Substitutions in an antibody Fv against a NIPSNAP protein

The target was a NIPSNAP protein from Actinomycetes: MFYEIRRETAVPGRGRELARWMDEQVIPLHEASGMVVAGAFTDAGDEDAFVWIRRFSSDAEREEIVERVHRDPLFESAIRPRLGELMAGEAVTVRLAPTAHSRLA

The starting Fv, numbered sequentially along its heavy (H:) and light (L:) chains, was: VH: QVQLVQSGAEVKKPGASVKVSCKASGYTFTDYPMNWVRQATGQGLEWMGWMFIDTGYTGYAQKFQGRVTMTRNTSISTAYMELSSLRSEDTAVYYCARDLLPLGSSGTYDTDVWGQGTTVTVSS VL: QSVLTQPPSVSAAPGQKVTISCSGSSSYDDDSSIYWYQQLPGTAPKLLIYSNSNRPSGIPDRFSGSKSGTSATLGITGLQTGDEADYYCGTWIYYEETRLVFGGGTKLTVL

The predicted pose of the binder on its target:
Amino acid sequence: MFYEIRRETAVPGRGRELARWMDEQVIPLHEASGMVVAGAFTDAGDEDAFVWIRRFSSDAEREEIVERVHRDPLFESAIRPRLGELMAGEAVTVRLAPTAHSRLA
Amino acid sequence: QVQLVQSGAEVKKPGASVKVSCKASGYTFTDYPMNWVRQATGQGLEWMGWMFIDTGYTGYAQKFQGRVTMTRNTSISTAYMELSSLRSEDTAVYYCARDLLPLGSSGTYDTDVWGQGTTVTVSS
Amino acid sequence: QSVLTQPPSVSAAPGQKVTISCSGSSSYDDDSSIYWYQQLPGTAPKLLIYSNSNRPSGIPDRFSGSKSGTSATLGITGLQTGDEADYYCGTWIYYEETRLVFGGGTKLTVL
């Protein structure tokens, strides 16, 4: 079991559009595909950053859920093309394990 | 029994087009993406693109953009790949392959299924 | 560009163990998982391993897969003469547009 912090970077000046798209379409589709999304945030110091936290029981579960998203017709035909317009480069991902004091477990 | 049966070997001249068929049986044709992969003699596997059979959505590898067209006829459970403006380097075995994961957010992993391959020879 | 690199060949005797490596560039490792395919002479490829380490039904447990960082490994134990084939790794890449990329293949000779 592990968490991922995933930092998405918008095209300069489009951070609010990206955040809206993430909240309204991208994250709900990931959740419908079985992903546990522990939180979603904007970065107070960077208007063009979006950060979300994902929980997985295993690498196998992670890969299965990601593959389900990318085989959803709505994602590939509509949601991902809009993401491509809004995002500037690849997401940065950090893998995390909870500590004894973590409320996320 | 899940099966993909492809059309027979083709010999073409440069500049022509080829259309390879792939008939599915033993499963619900519209439930899975279909991939197309080619292999030149003594070479590795090269992905050409895929289709979501239910909607007709296609994604093509950049190398084949503008030359490849993937279609299907759901009433006869058949997928097609057409490659135009053929060159000698297009000589290869062409495979259709059903993806292992069904379409939709709740599908369960299956296995892939490959057609037997269609040899296309482009002689200059 | 993301490229999957495999050794062109490996060999071992019947009953022995062999590993086949698959190395990618750093750009493929965010959301990707490794698949392994066996291609027996004159036949279509067959899936051996999906999602780094999982076997489809019917694949014996002497075939195993693992991934660490940008490197993946197919392990084959108890080699049989019927294992002589080409082995390909593959991965789905999801950023920008979804695409499937294969490694160059590894020829396994069983001597």
């Amino acid at each position: 079991m592990f968490y991922e912090i995933r930092r998405e970077t918008a095209v300069p000046g489009r951070g609010r559009e990206l955040a809206r798209w993430m909240d309204e379409q991208v994250i709900p589709l990931h959740e419908a595909s079985g992903m546990v999304v522990a939180g979603a945030f904007t970065d107070a110091g960077d208007e063009d950053a979006f950060v979300w936290i994902r929980r997985f029981s295993s690498d196998a579960e992670r890969e299965e859920i990601v593959e389900r998203v990318h085989r959803d017709p709505l994602f590939e035909s509509a949601i991902r093309p809009r993401l491509g317009e809004l995002m500037a480069g690849e997401a940065v991902t950090v893998r995390l394990a909870p500590t004894a004091h973590s409320r996320l477990a | 029994q899940v099966q993909l049966v492809q059309s027979g070997a083709e010999v073409k001249k440069p500049g022509a087009s080829v259309k390879v068929s792939c008939k599915a049986s033993g499963y619900t044709f519209t439930d899975y993406p279909m991939n197309w992969v080619r292999q030149a003699t003594g070479q590795g596997l090269e992905w050409m693109g895929w289709m979501f059979i239910d909607t007709g959505y296609t994604g093509y590898a950049q190398k084949f953009q503008g030359r490849v067209t993937m279609t299907r006829n759901t009433s006869i459970s058949t997928a097609y790949m057409e490659l135009s403006s053929l060159r000698s380097e297009d000589t290869a075995v062409y495979y259709c392959a059903r993806d292992l994961l069904p379409l939709g957010s709740s599908g369960t992993y299956d296995t892939d299924v490959w057609g037997q391959g269609t040899t296309v020879t482009v002689s200059s | 560009q993301s490229v999957l690199t495999q050794p062109p060949s490996v060999s071992a005797a019947p009953g022995q163990k062999v590993t086949i490596s698959c190395s990618g560039s750093s750009s493929y490792d965010d959301d990707s998982s490794i698949y392994w395919y066996q291609q027996l002479p004159g036949t279509a490829p067959k899936l051996l391993i999906y999602s780094n380490s999982n076997r489809p039904s019917g694949i014996p447990d002497r075939f195993s897969g693992s991934k660490s960082g940008t490197s993946a490994t197919l392990g084959i134990t108890g080699l049989q003469t019927g294992d002589e084939a080409d082995y390909y790794c593959g991965t789905w890449i999801y950023y920008e547009e979804t695409r499937l990329v294969f490694g160059g293949g590894t020829k396994l000779t069983v001597l």

All structures and binding effects here were predicted by computation, and none was measured.

The first variant was H:L103R + H:S105K, in CDR-H3. H:L103 had grazed target R71, and H:S105 had grazed A32, S33 and R68 (target residues carry no prefix). Once these substitutions were made, the predicted interaction was undermined. No reliable pose emerged to show which new positive charge, if either, was responsible.

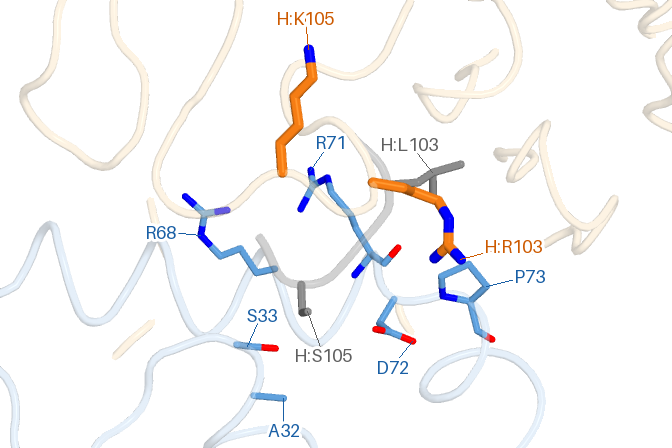
Overlay of H:L103R + H:S105K near A32, S33, R68 and R71, with old side chains gray, new ones orange and target residues blue. Here and below, any dashes link polar atoms that lie close in one sampled model; the description keeps to bonds found in a majority of the models.

Next came H:D99E + H:L101E + H:L103Y + L:S27H. H:D99 had formed a salt bridge with R71 and H:L101 had rested against R68, while H:L103 and L:S27 had skimmed R71 and E90, respectively. Compared with the parent sequence, the set produced far looser predicted binding. Its contacts were uncertain, but lengthening the acid or charging the leucine may have disturbed the fit around the arginines.

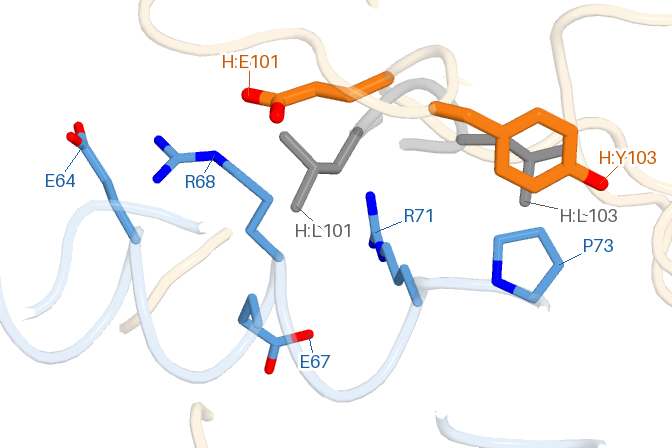
H:L101E + H:L103Y near E67, R68 and R71.

In H:L103F + H:S105G + L:E96G + L:T98V, two marginal heavy-chain contacts changed along with CDR-L3. There, L:E96 had made a backbone hydrogen bond with R80, and L:T98 had packed against and hydrogen-bonded to E76. Introduced together, these were a setback for modelled binding. Without a dependable structure, the cause could not be assigned.

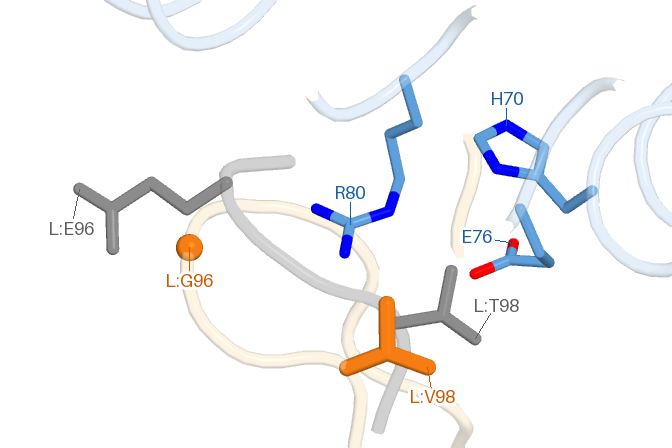
L:E96G + L:T98V near H70, E76 and R80.

H:T108E + L:T98Y replaced two threonines, the first brushing R68 and the second bonded to E76. With this pair engineered in, the target was expected to find the Fv a looser partner. The new side chains could not be placed reliably, though tyrosine may have fitted poorly where compact threonine had sat.

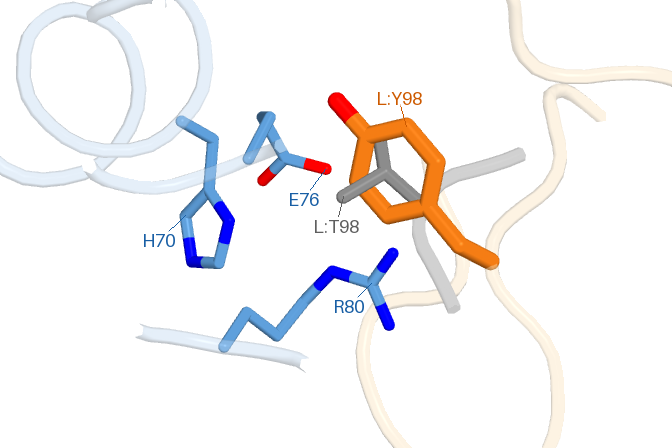
Overlay of L:T98Y near H70, E76 and R80.

H:D99T + H:S106I + H:Y109E + L:E96H altered the R71 salt bridge partner, a serine at the edge of R68, a tyrosine lying against E64 and hydrogen-bonded to E67, and the residue bonded to R80. Carrying these, the Fv formed a predicted interaction far weaker than that of the parent sequence. Its geometry was unresolved, but losing a salt bridge and putting an acid beside two glutamates were both plausible costs.

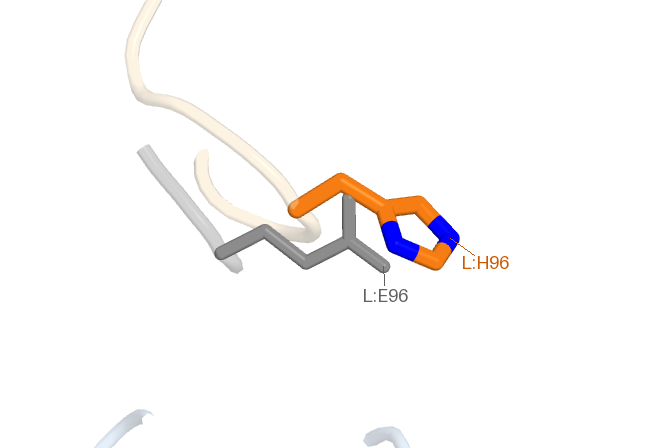
Overlay of L:E96H, with no target residue close enough to draw.

H:D99N + H:L100P changed the aspartate paired with R71 and its neighbour, which had only just reached that arginine. Once both were made, the computed interaction was severely undermined. No trustworthy pose was found. Asparagine lacks the charge for a salt bridge, and proline may also have distorted CDR-H3.

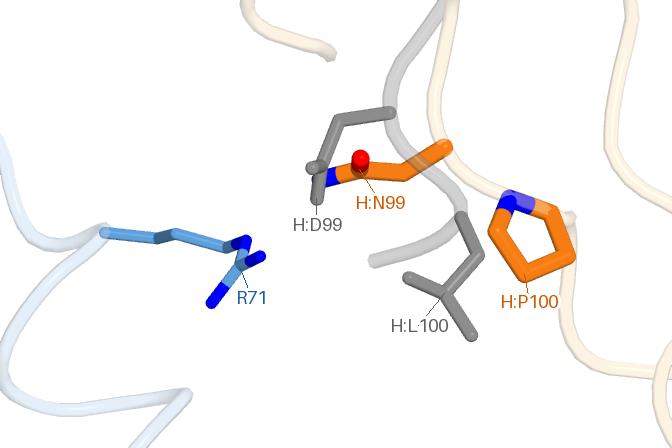
Overlay of H:D99N + H:L100P near R71.

H:G104S added a small side chain to a CDR-H3 glycine in faint contact with R68. Relative to the parent sequence, it produced looser predicted binding. The pose was uncertain, and so slight a contact did not explain the result.

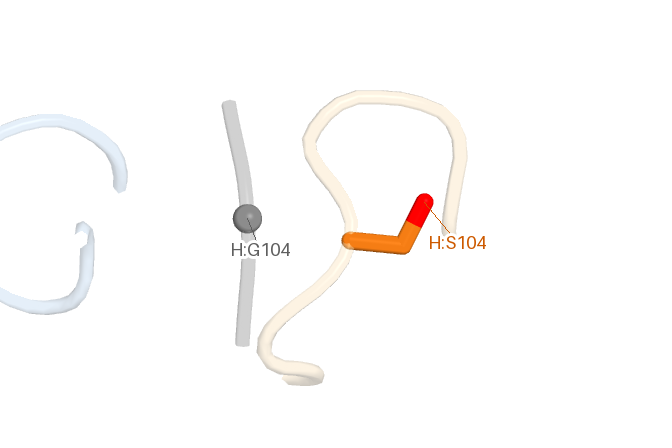
Overlay of H:G104S, with no target residue close enough to draw.

L:Y94H exchanged the CDR-L3 ring that had leaned on target H70. Introduced alone, it was a setback for predicted binding. Although the new contacts were unclear, the smaller, more polar imidazole probably covered this patch less well.

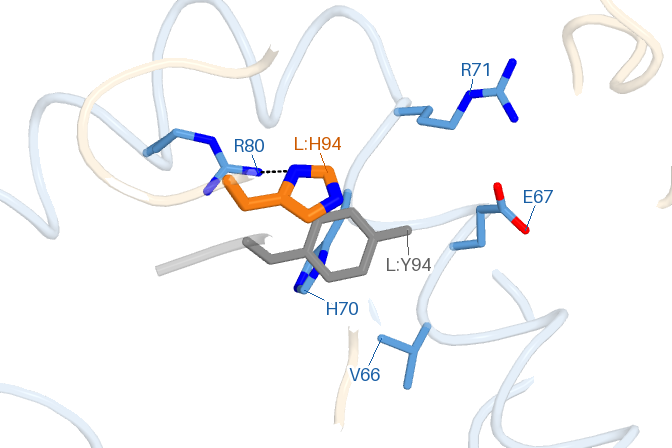
L:Y94H near H70, R71 and R80.

H:Y109H + L:Y94N replaced both the tyrosine against E64 and E67 and the one against H70. With these built in, the Fv was modelled as a looser partner for the target. No convincing pose resulted, but reduced aromatic surface at either site could have accounted for the loss.

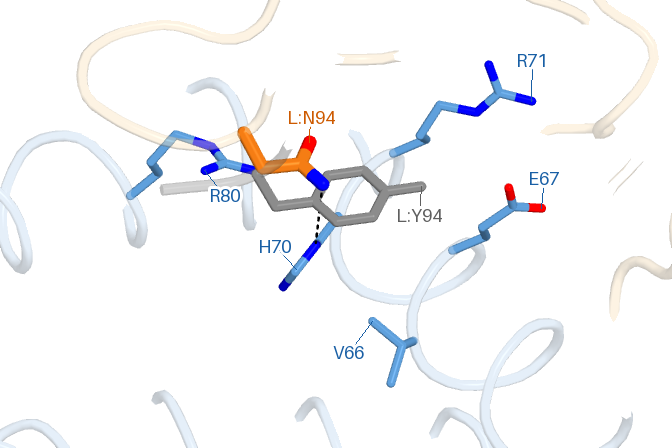
L:Y94N near H70, R71 and R80.

H:G107D put an acid in place of the CDR-H3 glycine that had made a backbone hydrogen bond with R68. Carrying it, the Fv had a weaker computed interaction than the parent sequence. Its placement was doubtful. The loop may have needed glycine's small size or flexibility more than a charge complementary to R68.

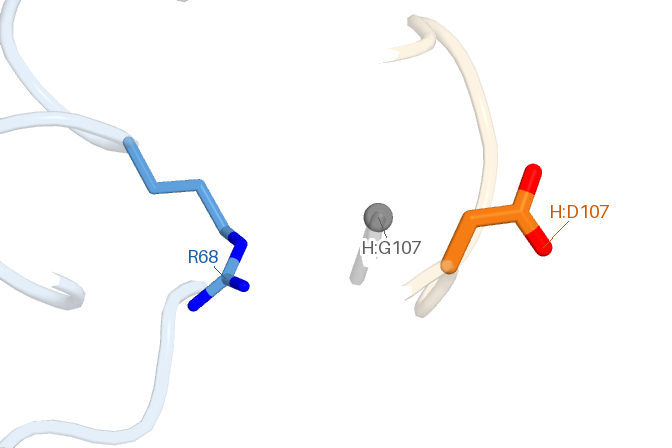
H:G107D near R68.

L:T98I removed the hydroxyl that had bonded to E76 and enlarged the side chain. Once it was made, the predicted interaction was greatly weakened. There was no reliable pose, but extra hydrocarbon beside a carboxylate, with no hydrogen bond to compensate, was a possible cause.

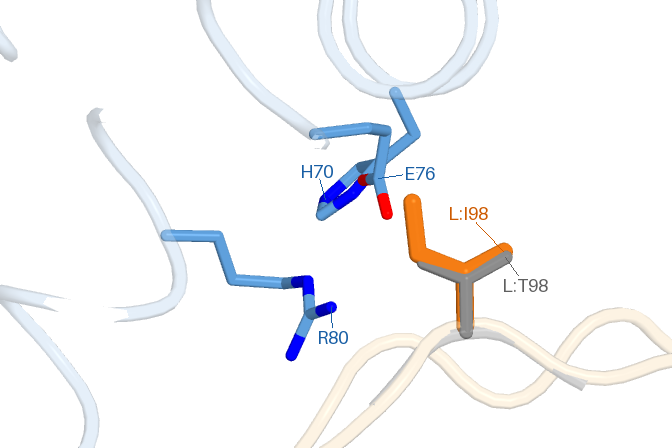
Overlay of L:T98I near H70, E76 and R80.

H:G104S + H:S105K + L:N54Q + L:T98V changed two CDR-H3 residues on the fringe of R68, a CDR-L2 asparagine grazing A60, and the threonine bonded to E76. Compared with the parent sequence, it produced tighter predicted binding and became the new parent sequence.

L:Q54 now packed against A60, perhaps through its longer reach. L:V98, close to threonine in size, stayed against E76 without the hydrogen bond, while H:S104 and H:K105 made no lasting target contact. Elsewhere, L:S33 gained a hydrogen bond to E63, L:S51 settled against E63, H:Y57 shifted from E76 to P73, and H:G107 lost its bond to R68. Three of these substitutions had appeared in weaker variants, so the gain may have come from L:N54Q or from the combination; no variant separated the two.

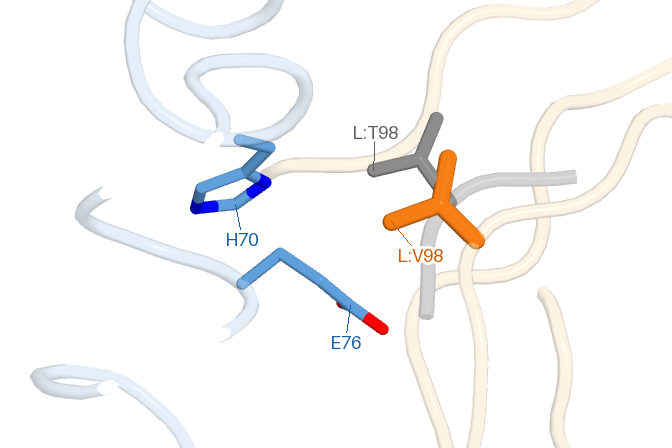
Overlay of L:T98V near H70 and E76.

H:L101V + H:Y109R + L:Y94E + L:E96I followed. H:L101 had nestled among E67, R68 and R71, and H:Y109 had engaged E64 and E67. L:Y94 had covered H70 and R71 with a backbone hydrogen bond to R80, whereas L:E96 had merely brushed E76 and R80. Introduced into this Fv, the set was a large setback for predicted binding. The pose was unresolved, but changing three packing residues at once probably cost more than any new charge pairing returned.

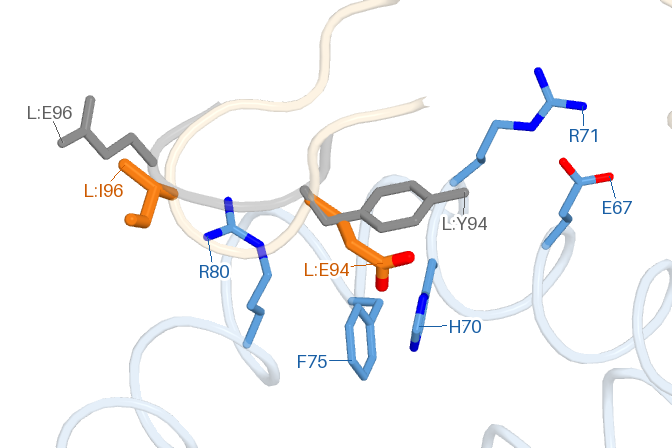
Overlay of L:Y94E + L:E96I near H70, R71 and R80.

H:L101V + L:S33R shortened that same leucine and replaced the CDR-L1 serine hydrogen-bonded to E63. With both engineered in, the target was expected to find the Fv a far looser partner. New contacts could not be established. Valine may have fallen short of the target helix, or arginine may have been too bulky despite its favorable charge.

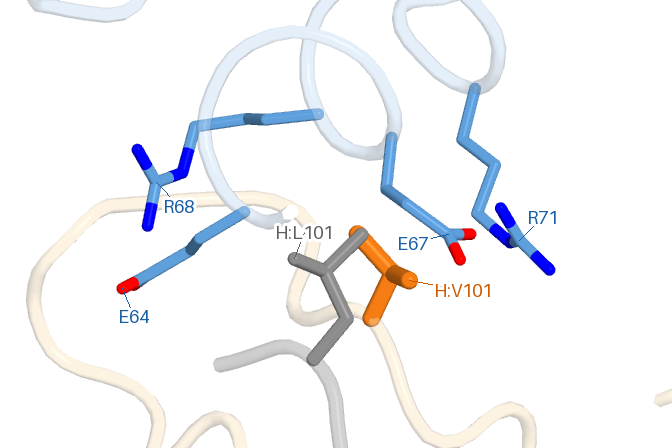
H:L101V near E64, E67, R68 and R71.

L:N52S + L:E96N altered a CDR-L2 residue in slight contact with E63 and the glutamate at the margin of E76 and R80. Carrying the pair, the Fv formed a stronger predicted interaction than the parent sequence, and both were kept. L:S52 hydrogen-bonded to E63, L:N96 only skimmed E76, and H:P102 gained a backbone hydrogen bond with R68. Either the new bonds or the removal of an acid near E76 could have helped.

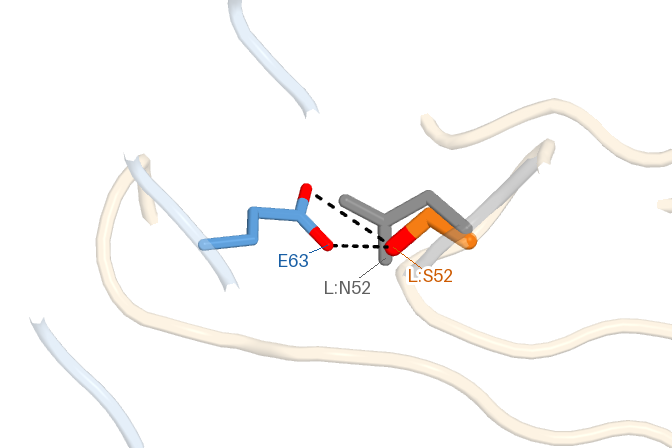
Overlay of L:N52S near E63.

L:I93D placed an acid at a CDR-L3 position that had no persistent target contact. Once it was made, the modelled interaction was strengthened, and it joined the parent sequence. L:D93 made no steady contact either, although H:Y109 gained a backbone hydrogen bond with E64. Local contacts did not explain the gain, which may have been indirect.

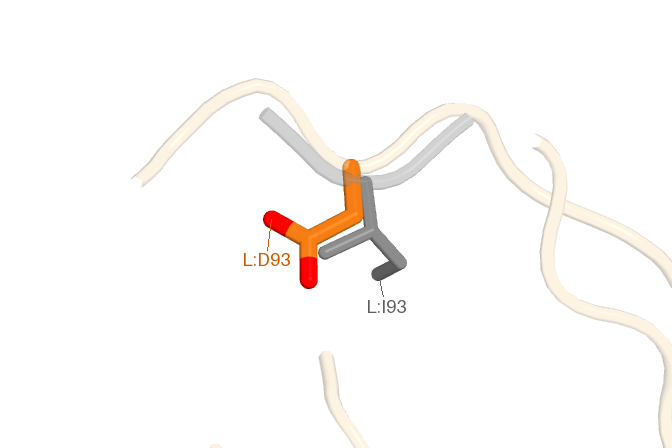
L:I93D, with no target residue close enough to draw.

The best design, predicted to bind far better than the start, carried H:G104S + H:S105K + L:N52S + L:N54Q + L:I93D + L:E96N + L:T98V: VH: QVQLVQSGAEVKKPGASVKVSCKASGYTFTDYPMNWVRQATGQGLEWMGWMFIDTGYTGYAQKFQGRVTMTRNTSISTAYMELSSLRSEDTAVYYCARDLLPLSKSGTYDTDVWGQGTTVTVSS VL: QSVLTQPPSVSAAPGQKVTISCSGSSSYDDDSSIYWYQQLPGTAPKLLIYSSSQRPSGIPDRFSGSKSGTSATLGITGLQTGDEADYYCGTWDYYNEVRLVFGGGTKLTVL

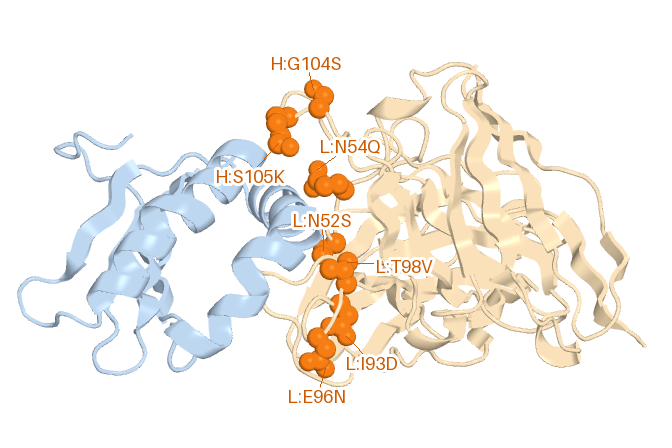
The whole final complex, with the target pale blue, the Fv pale orange and side chains that differ from the start as orange spheres.

Overall, the predictions favored a binder that gripped the target's helical stretch from A60 to R71. At its core were an aspartate at H:99 paired with R71, a leucine at H:101 against R68 and R71, and tyrosines at H:109 (against E64 and E67) and L:94 (against H70 and R71). Every variant altering these fared worse, though only L:Y94 was changed alone. H:W50 and L:W92 against R71, L:Y35 bonded to E67, and L:D31 paired with R62 also contributed contacts but were never varied.

Around that core, the predictions favored modest changes, mostly tested in combination: small hydroxyl side chains at L:33 and L:52 for E63, glutamine at L:54 for A60, neutral asparagine at L:96 and compact valine at L:98 beside E76. Aspartate at L:93 helped on its own. They disfavored isoleucine at L:98, aspartate in place of H:G107, and combinations that replaced H:L103, put tyrosine at L:98, or traded established packing and hydrogen bonds for a seemingly complementary charge.